# An antibody Fv against the Aurunvirus tail assembly chaperone

A site where greasy helical surface meets an acidic loop poses a double problem: a binder must cover the nonpolar side chains while finding partners for the charges and backbone groups beside them. The tail assembly chaperone from Aurunvirus presented such a site to an antibody Fv.

Target sequence, possibly one domain of the protein: MATSKMTRSSVEETAAAEVNNGFDFGEPEVVPVEIATGKFLYLKEPCADDLMAIAAINDDQKLTEIEATLQTICILHSPEVGGKKLSMRDAKRLTARHLKKIGEAMSVLLGSDE

Starting design: VH: QVQLQQSGPELVKPGASVKISCKASGYTHLFFKTSWVKQRPGEGPEWIGRILQLNDSTSSTGKFKDKATLTADKSSNTAYIHLSSLTSEDSAVYFCARKFIFMPTEYWGQGTTLTVSS VL: DIQMTQSPASLSASVGEAVTITCRLSENFGDQLAWYQQKQGKSPQLLVYRASFLAEGVPSRFSGSGSGTQFSLKINSLQPEDFGTYYCQHYNVNYATFGGGTKLEIK

In silico complex, binder last:
């Protein structure tokens, strides 16, 4: 099943980009994950900084595997406009069923070759 | 739906080196780890090490740090274990396993028999 | 180095019986313990992760329990396909160690 991808842009983000005078690579791809009926989490295409952070998390022997997984999900979470960024405290409330759905969506989003 | 195919059996002389491959079919992504396991006849499995596909970072037990080198080739979706300075103690079946870091599901290769014989 | 003691080393049981296998760790690693089944000539297969969660496709007659230093795998109402060798494994994000195993044979 093809995952619907959407690019988010906001007036506030456009204004911030103009102030920074930086390169504009466009918005990252975003994948919706339906974790329960009518309830969605949105996950973003990782940028290079995200990939470096994810690598460090998944190489940190002080973390349990589930802690590393939850921290990775928090990095990839893309909140809706006006919404809240997923924290570790909130991520710890995800069930195994939620994590399975998130993992399946991540396989689709991140399954392309480099 | 990931399937792992390992390279065929090896018969080698002491002192030689060998490279065993583990090719995954299905889609690829950066968030797999590949682990390697040694199992001598009549013994339990012995974990050797793993490679994180994202950055090629490896971790292995001290016993294997000078014996085994783990690498991966993203373009062929293949992980490798290179075993050096072989002795009869290295004769074993070697398994690879892959795990998506977000999920508990594991995929196992069929095993590769290594025989080190004079 | 963590030490793992798996018991019993071997066990004979009949189809329909229940069995319990235990794994003791020298240190407390929370719930980061898995159980594997291995048939002769085959690769190990994951049954349980995080002490008590069943891997996909594993029948509900399998259950894991425990935390810290002592863990158990219980198999209710043994089936012919359940005979083989069982291993516990402790793990973290970049390291794992297998226990010594329990051979489960048909009586």
């Amino acid at each position: 099943m093809a995952t619907s991808k959407m690019t988010r842009s906001s007036v506030e983000e456009t204004a911030a980009a103009e102030v920074n005078n930086g390169f504009d690579f466009g918005e990252p791809e975003v994948v919706p994950v339906e974790i329960a009926t009518g309830k969605f989490l949105y996950l973003k295409e990782p940028c290079a900084d995200d990939l470096m952070a994810i690598a460090a998390i998944n190489d940190d022997q002080k973390l349990t595997e589930i802690e590393a997984t939850l921290q990775t999900i928090c990095i990839l979470h893309s909140p809706e406009v006006g919404g809240k960024k997923l924290s570790m405290r909130d991520a710890k409330r995800l069930t195994a069923r939620h994590l399975k759905k998130i993992g399946e969506a991540m396989s689709v989003l991140l399954g392309s070759d480099e | 739906q990931v399937q792992l195919q390992q390279s065929g059996p090896e018969l080698v002389k002491p002192g030689a080196s060998v490279k065993i491959s583990c090719k995954a079919s299905g889609y690829t992504h950066l968030f797999f780890k590949t682990s390697w396991v040694k199992q001598r006849p009549g013994e339990g499995p012995e974990w050797i090490g793993r490679i994180l596909q994202l950055n090629d970072s490896t971790s292995s037990t001290g016993k294997f740090k000078d014996k085994a080198t783990l690498t991966a080739d993203k373009s062929s979706n293949t992980a490798y274990i290179h075993l050096s300075s072989l002795t009869s103690e290295d004769s074993a079946v070697y398994f690879c396993a892959r795990k998506f870091i977000f999920m508990p599901t594991e995929y196992w290769g069929q095993g590769t028999t290594l025989t080190v014989s004079s | 180095d963590i030490q793992m003691t798996q018991s019993p080393a071997s066990l004979s049981a009949s189809v329909g019986e229940a069995v319990t296998i235990t794994c003791r760790l020298s240190e407390n690693f929370g719930d980061q313990l898995a159980w594997y089944q291995q048939k002769q000539g085959k690769s190990p297969q994951l049954l349980v992760y995080r002490a008590s969660f069943l891997a996909e496709g594993v029948p509900s007659r399998f259950s894991g329990s425990g935390s810290g230093t002592q863990f158990s795998l219980k198999i209710n109402s043994l089936q012919p396909e359940d005979f083989g060798t069982y291993y516990c494994q402790h793990y973290n994000v970049n390291y794992a160690t297998f226990g010594g195993g329990t051979k489960l044979e048909i009586k």

All structures and outcomes described here were predicted by a model, and none was measured. Numbering is sequential along each chain, with no antibody scheme applied. Binder residues are marked heavy-chain or light-chain, and all others belong to the target. Each variant was made from, and compared with, the working design, meaning the best one up to that point.

## Variant 1

Changing heavy-chain Phe100 and Phe102 to Asn was predicted to destabilize the complex severely. These CDR-H3 rings had covered a helical patch, the first against target Gly103, Met106 and Ser107, the second against Thr69, Thr72 and Met106. The variant could not be placed reliably, perhaps because two small amides replaced too much nonpolar surface at once.

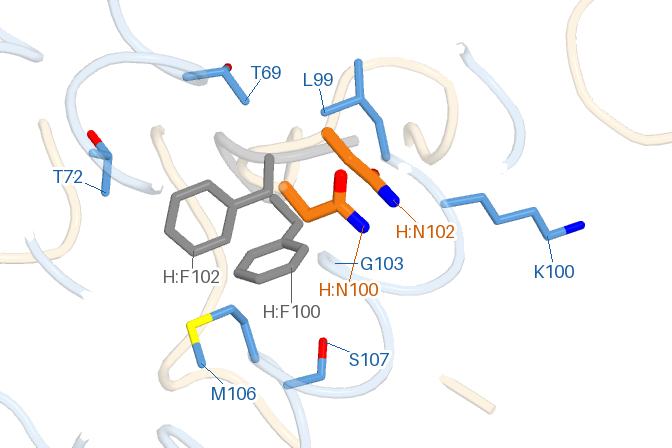
Heavy-chain Phe100 and Phe102 to Asn, overlaid on the earlier pose near target Thr69, Thr72 and Met106, with old side chains gray, new ones orange and target residues blue. Only one of the repeated predictions is pictured each time, with dashes for its possible hydrogen bonds; a bond that most other predictions lack is treated as absent in the text.

## Variant 2

With heavy-chain Thr28 and Leu52 both changed to Val, the design ranked far lower. The threonine, in CDR-H1, had only grazed target Gly111 and Ser112, while the leucine, in CDR-H2, had rested on Asn58. No dependable pose emerged, and these modest contacts do not explain so large a loss.

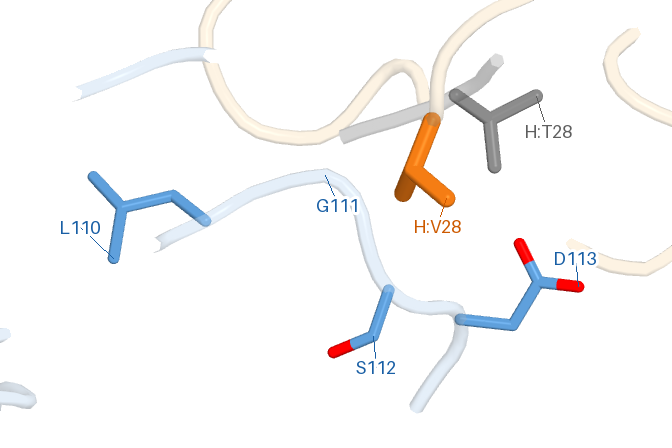
Heavy-chain Thr28 to Val, overlaid on the earlier pose beside target Gly111 and Ser112.

## Variant 3

Light-chain Gln32 to Glu improved predicted binding. In CDR-L1, the glutamine had lain against target Thr64 and hydrogen-bonded to the backbone of Glu65. Glutamate kept both contacts, packed against Glu65 and added a bond to the backbone of Ile66. A carboxylate accepts hydrogen bonds well from the exposed NH groups at the start of a helix, which probably outweighed the nearby negative charge. This became the working design.

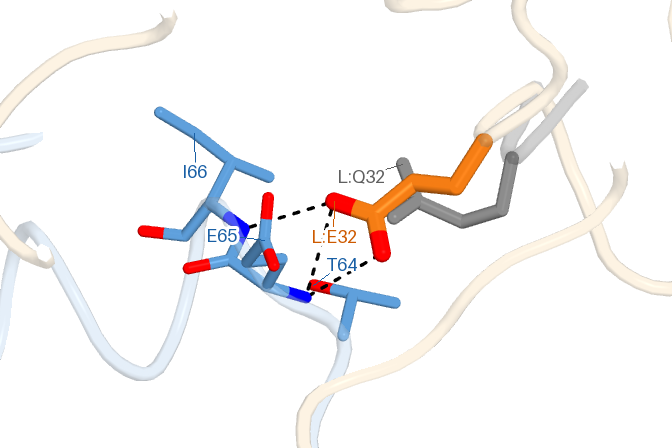
Light-chain Gln32 to Glu with target Thr64, Glu65 and Ile66.

## Variant 4

Heavy-chain Leu54 to Tyr, together with heavy-chain Ile101 to Ser, reduced predicted binding. The leucine had touched target Ile54 and Ala55, but tyrosine retained only Ala55. Serine hydrogen-bonded to Asn58, giving up the isoleucine's packing there and its backbone bond to Thr69. Either loss of fit could have been responsible.

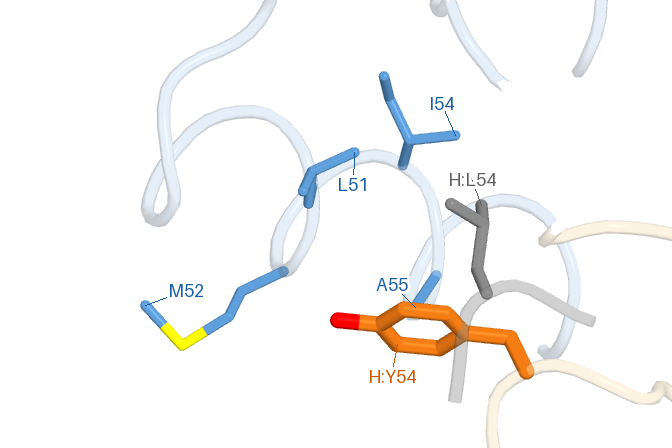
Heavy-chain Leu54 to Tyr near target Leu51, Ile54 and Ala55.

## Variant 5

Phe in place of both heavy-chain Asn55 and Met103 made the design much less likely to bind, by the model. The original residues had sat against target Ala55 and Gly103, respectively. Rigid rings may have fitted poorly at one of these close approaches, but without a credible pose the cause remained open.

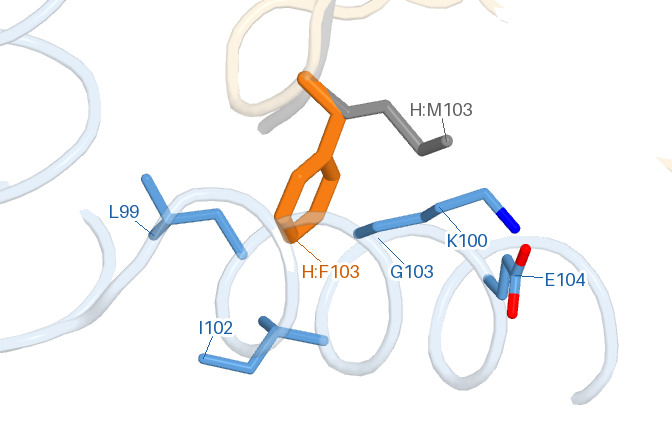
Heavy-chain Met103 to Phe, overlaid on the earlier pose near target Lys100, Gly103 and Glu104.

## Variant 6

The combination of heavy-chain Lys33 to Arg and light-chain Val93 to Met ranked far lower. Arginine preserved the salt bridge to target Glu65. Methionine, in CDR-L3, left Asp60 and reached Thr64 and Ala68. Meanwhile, light-chain Glu32 and Asn94 lost their bonds to the backbones of Ile66 and Asp59, suggesting that the larger side chains disturbed the polar network.

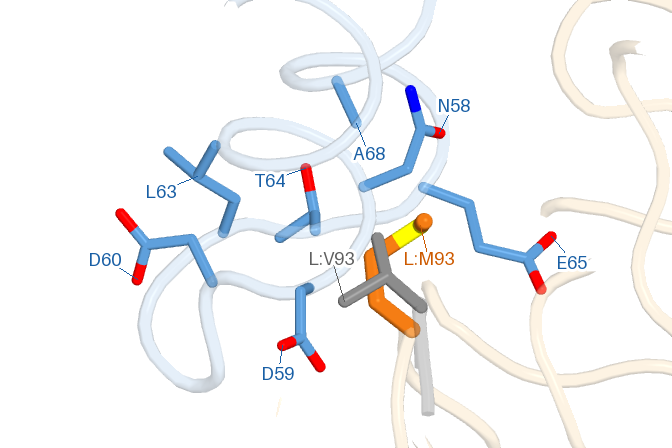
Light-chain Val93 to Met among target Asn58, Asp60, Thr64, Glu65 and Ala68.

## Variant 7

Heavy-chain Thr28 to Ser and Leu52 to Phe were together predicted to stabilize the complex. Serine remained at the margin, near target Leu110 to Ser112. Phenylalanine kept the contact with Asn58 but dropped one with Ala55. Elsewhere, heavy-chain His29 gained packing on Ser107 and a bond to the backbone of Gly111, while heavy-chain Lys33 lost its Glu65 salt bridge. The gain may have come from a resettled CDR-H1, though neither mutation could be credited alone. Both were carried forward.

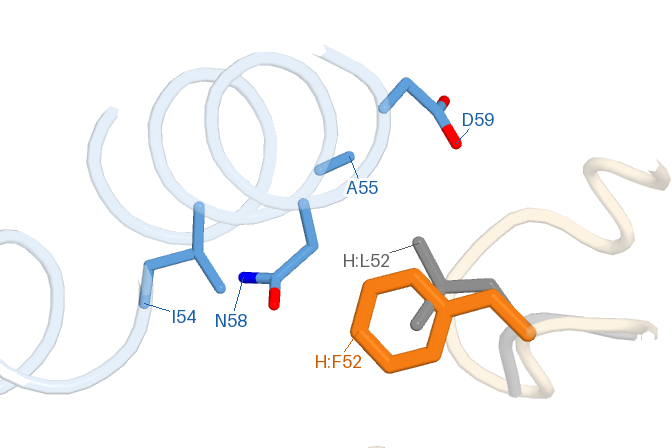
Heavy-chain Leu52 to Phe beside target Ala55, Asn58 and Asp59.

## Variant 8

Predicted binding fell when heavy-chain Met103 became Trp and light-chain Asn92 became Val. Tryptophan extended the methionine's contact from target Gly103 to Glu104, while valine, like the asparagine, hardly met the target. Heavy-chain Phe100, however, lost Met106 and Ser107, so the indole may have gained surface at a neighbor's expense.

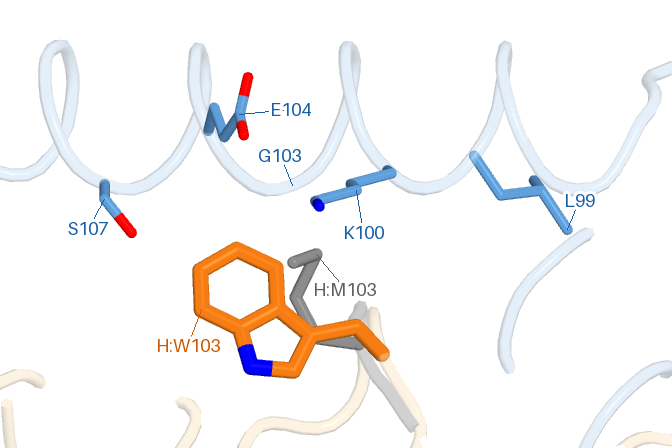
Heavy-chain Met103 to Trp near target Gly103, Glu104 and Ser107.

## Variant 9

Light-chain Glu32 to Leu, paired with light-chain Asn94 to Arg, sharply reduced predicted binding. The glutamate had bonded to the target backbone at Glu65 and Ile66, and the asparagine at Asp59. A leucine side chain cannot hydrogen-bond, and arginine has a very different reach from asparagine. Losing these anchors plausibly explains why no convincing pose was found.

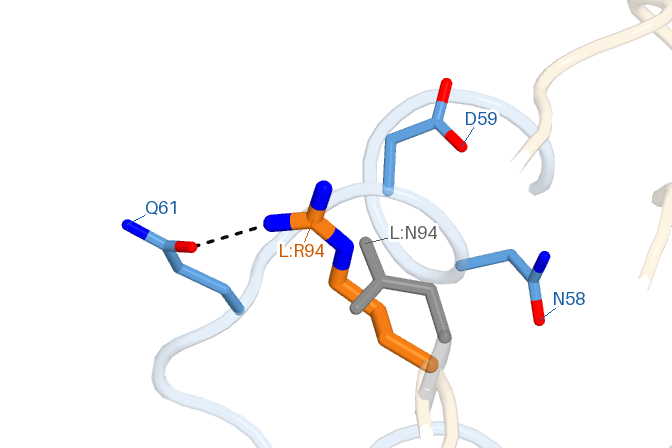
Light-chain Asn94 to Arg with target Asn58, Asp59 and Gln61.

## Variant 10

Changing heavy-chain Phe102 and Met103 to Leu gave a design that ranked higher. Where the ring had reached target Ile73 and Leu76, the first leucine touched Thr69, retaining Thr72 and Met106. The second added Lys100 and Glu104 to the Gly103 contact. Heavy-chain Phe100 also gained Leu110, and heavy-chain Ile101 regained Asn58. Compact nonpolar side chains apparently let the whole loop seat better, and the pair entered the working design.

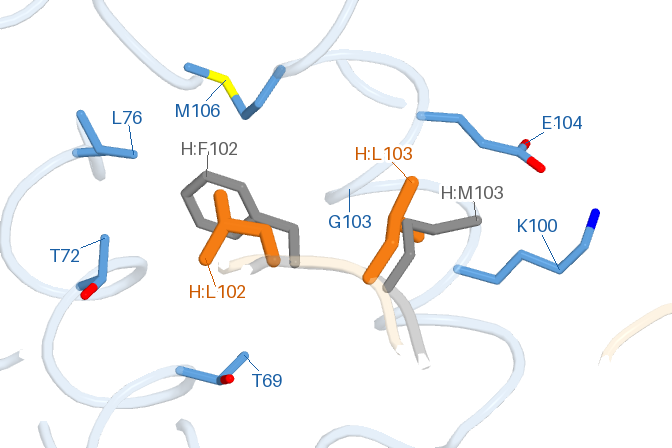
Heavy-chain Phe102 and Met103 to Leu against target Thr69, Thr72, Lys100, Gly103 and Met106.

## Variant 11

Heavy-chain His29 to Asn left predicted binding essentially unchanged. Histidine had touched target Ser107, Leu110 and Gly111, whereas asparagine touched only Leu110. The lost contacts at this edge evidently contributed little. The working design kept histidine.

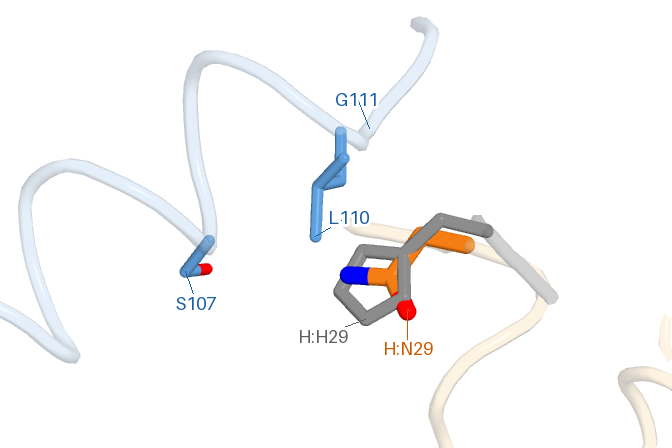
Heavy-chain His29 to Asn beside target Ser107, Leu110 and Gly111.

## Variant 12

Heavy-chain Phe52 to Asp and light-chain Asn94 to Gly were jointly predicted to be strongly destabilizing. The ring had covered target Asn58, and the asparagine had engaged Asp59 and Gln61. The resulting pose was too uncertain to interpret, but the pair removed both side chains and introduced a negative charge near an acidic loop.

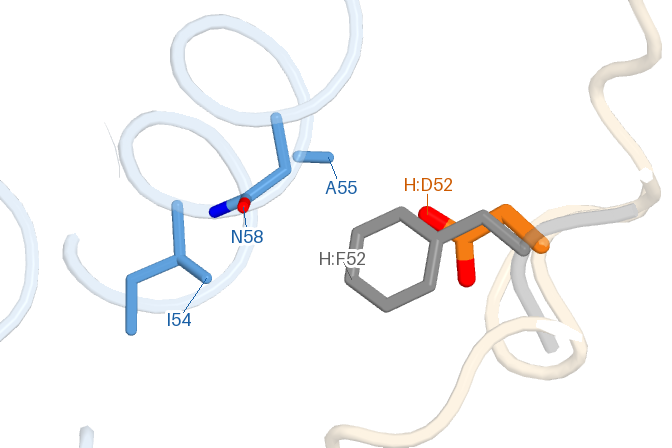
Heavy-chain Phe52 to Asp, overlaid on the earlier pose near target Ile54, Ala55 and Asn58.

## Variant 13

The model found binding less likely with heavy-chain Leu54 to Phe and Leu102 to Asn. Like tyrosine before it, the phenylalanine missed target Ile54, although it kept Leu51 and Ala55. Asparagine retained the leucine's contacts and added hydrogen bonds to Asn58 and Thr69, but heavy-chain Ile101 lost its backbone bond to Thr69. The new bonds may not have repaid the cost of burying an amide.

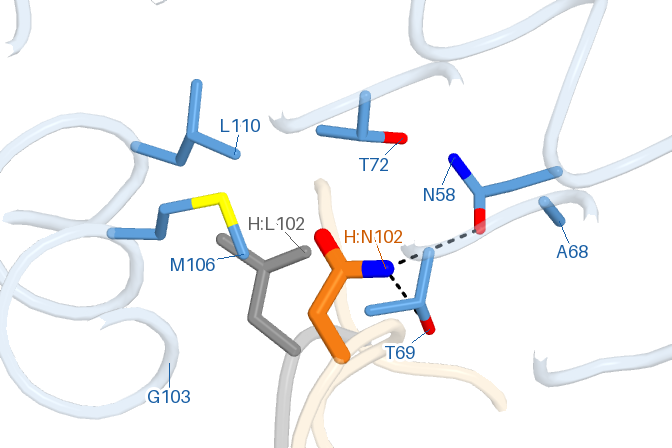
Heavy-chain Leu102 to Asn among target Asn58, Thr69, Thr72 and Met106.

## Variant 14

Heavy-chain Phe31 to Ile, combined with heavy-chain Lys33 to Tyr, ranked much lower. Isoleucine held target Leu51 and Ile54 but fell short of Leu110. Tyrosine exchanged the lysine's bond to the Asn58 backbone for one to Glu65. Heavy-chain Phe100 also lost Gly103, Met106 and Ser107, which suggests that the disturbance spread to CDR-H3.

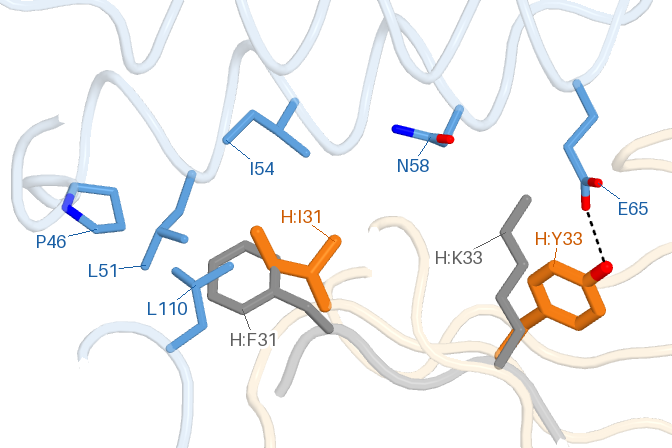
Heavy-chain Phe31 to Ile and Lys33 to Tyr with target Leu51, Ile54, Asn58, Glu65 and Leu110.

## Variant 15

Predicted binding stayed about level with heavy-chain Phe100 to Asn and Leu103 to Glu. Asparagine gave up the ring's packing and merely brushed target Gly103 and Ser107. Glutamate left Gly103 and Glu104 to lie against Leu99 and Lys100. Heavy-chain Tyr27 picked up Ser107, Val108 and Gly111, possibly compensating for the missing ring. Neither mutation was adopted.

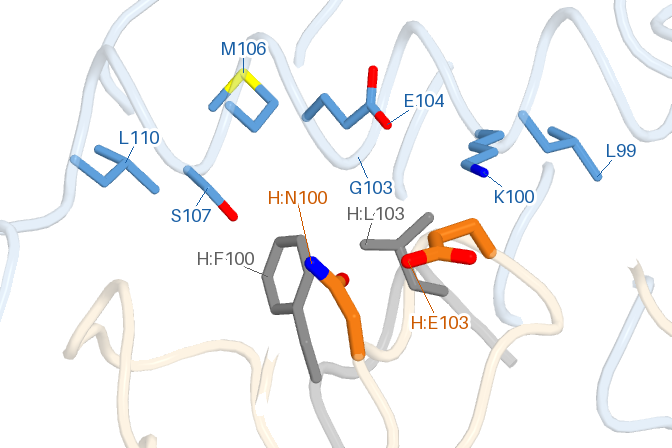
Heavy-chain Phe100 to Asn and Leu103 to Glu near target Leu99, Lys100, Gly103 and Ser107.

## Variant 16

Returning heavy-chain Phe52 to Leu while changing heavy-chain Ile101 to Glu greatly reduced predicted binding. Leucine still packed on target Asn58, but glutamate lost the isoleucine's contact there and its backbone bond to Thr69. Since leucine had served in earlier working designs, the new charge was the likelier cause, though it was not tested alone.

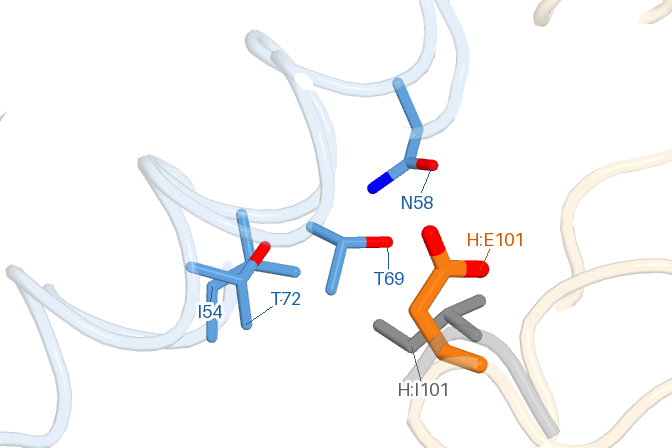
Heavy-chain Ile101 to Glu near target Asn58, Thr69 and Thr72.

## Variant 17

Heavy-chain Phe100 to Val was predicted to destabilize the complex markedly. The ring had spanned target Gly103, Met106, Ser107 and Leu110, whereas valine scarcely reached Ser107. Heavy-chain Ile101 also lost its Thr69 bond, and heavy-chain Leu103 its Lys100 contact. Because asparagine was tolerated here in variant 15, albeit with a second mutation, lost ring surface may not be the whole explanation. The β-branched valine may also have distorted the loop.

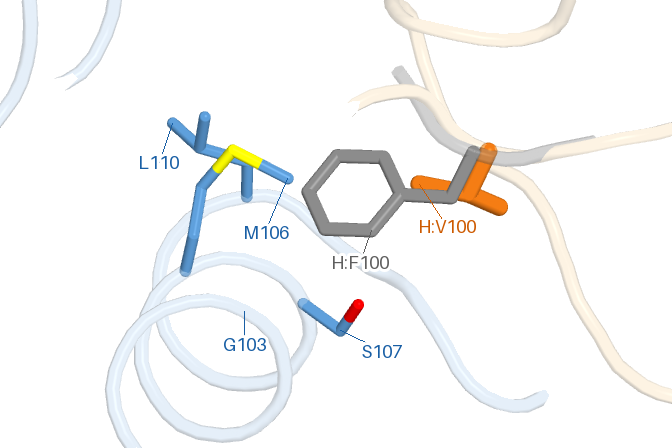
Heavy-chain Phe100 to Val opposite target Gly103, Met106, Ser107 and Leu110.

## The final design

The best design was variant 10, which carried heavy-chain Ser28, Phe52, Leu102 and Leu103 along with light-chain Glu32. It ranked far above the start, and its interface was predicted with confidence.

Final sequence: VH: QVQLQQSGPELVKPGASVKISCKASGYSHLFFKTSWVKQRPGEGPEWIGRIFQLNDSTSSTGKFKDKATLTADKSSNTAYIHLSSLTSEDSAVYFCARKFILLPTEYWGQGTTLTVSS VL: DIQMTQSPASLSASVGEAVTITCRLSENFGDELAWYQQKQGKSPQLLVYRASFLAEGVPSRFSGSGSGTQFSLKINSLQPEDFGTYYCQHYNVNYATFGGGTKLEIK

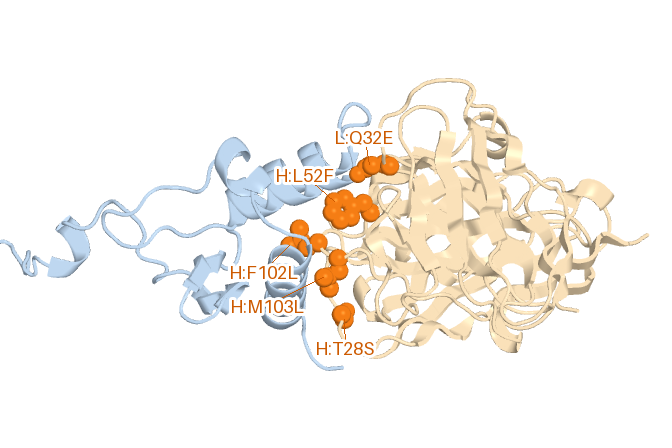
The final complex, with the target pale blue, the binder pale orange and side chains that differ from the start as orange spheres.

## What this target asks of a binder

On the helices, the predictions favored closely fitted nonpolar side chains. Heavy-chain Phe31 and Leu54 covered target Leu51 and Ile54, and heavy-chain Phe52 and Ile101 covered Asn58. Heavy-chain Phe100, Leu102 and Leu103 lay across the surface around Thr69, Thr72, Gly103 and Met106.

In the acidic region, they favored well-placed polar groups. Light-chain Glu32, the only gain traced to a single mutation, accepted bonds from the target backbone at Glu65 and Ile66, and light-chain Asn94 bonded to the backbone at Asp59. Heavy-chain Arg50 and Lys99 formed salt bridges with Asp59 and Glu65, though neither was varied.

The predictions argued most directly against valine at heavy-chain 100. On the weaker evidence of paired mutations, they also disfavored rings at heavy-chain 54 and 103, polar residues at heavy-chain 101 and 102, bulkier residues at heavy-chain 33 and light-chain 93, and removal of the light-chain groups that held the target's backbone.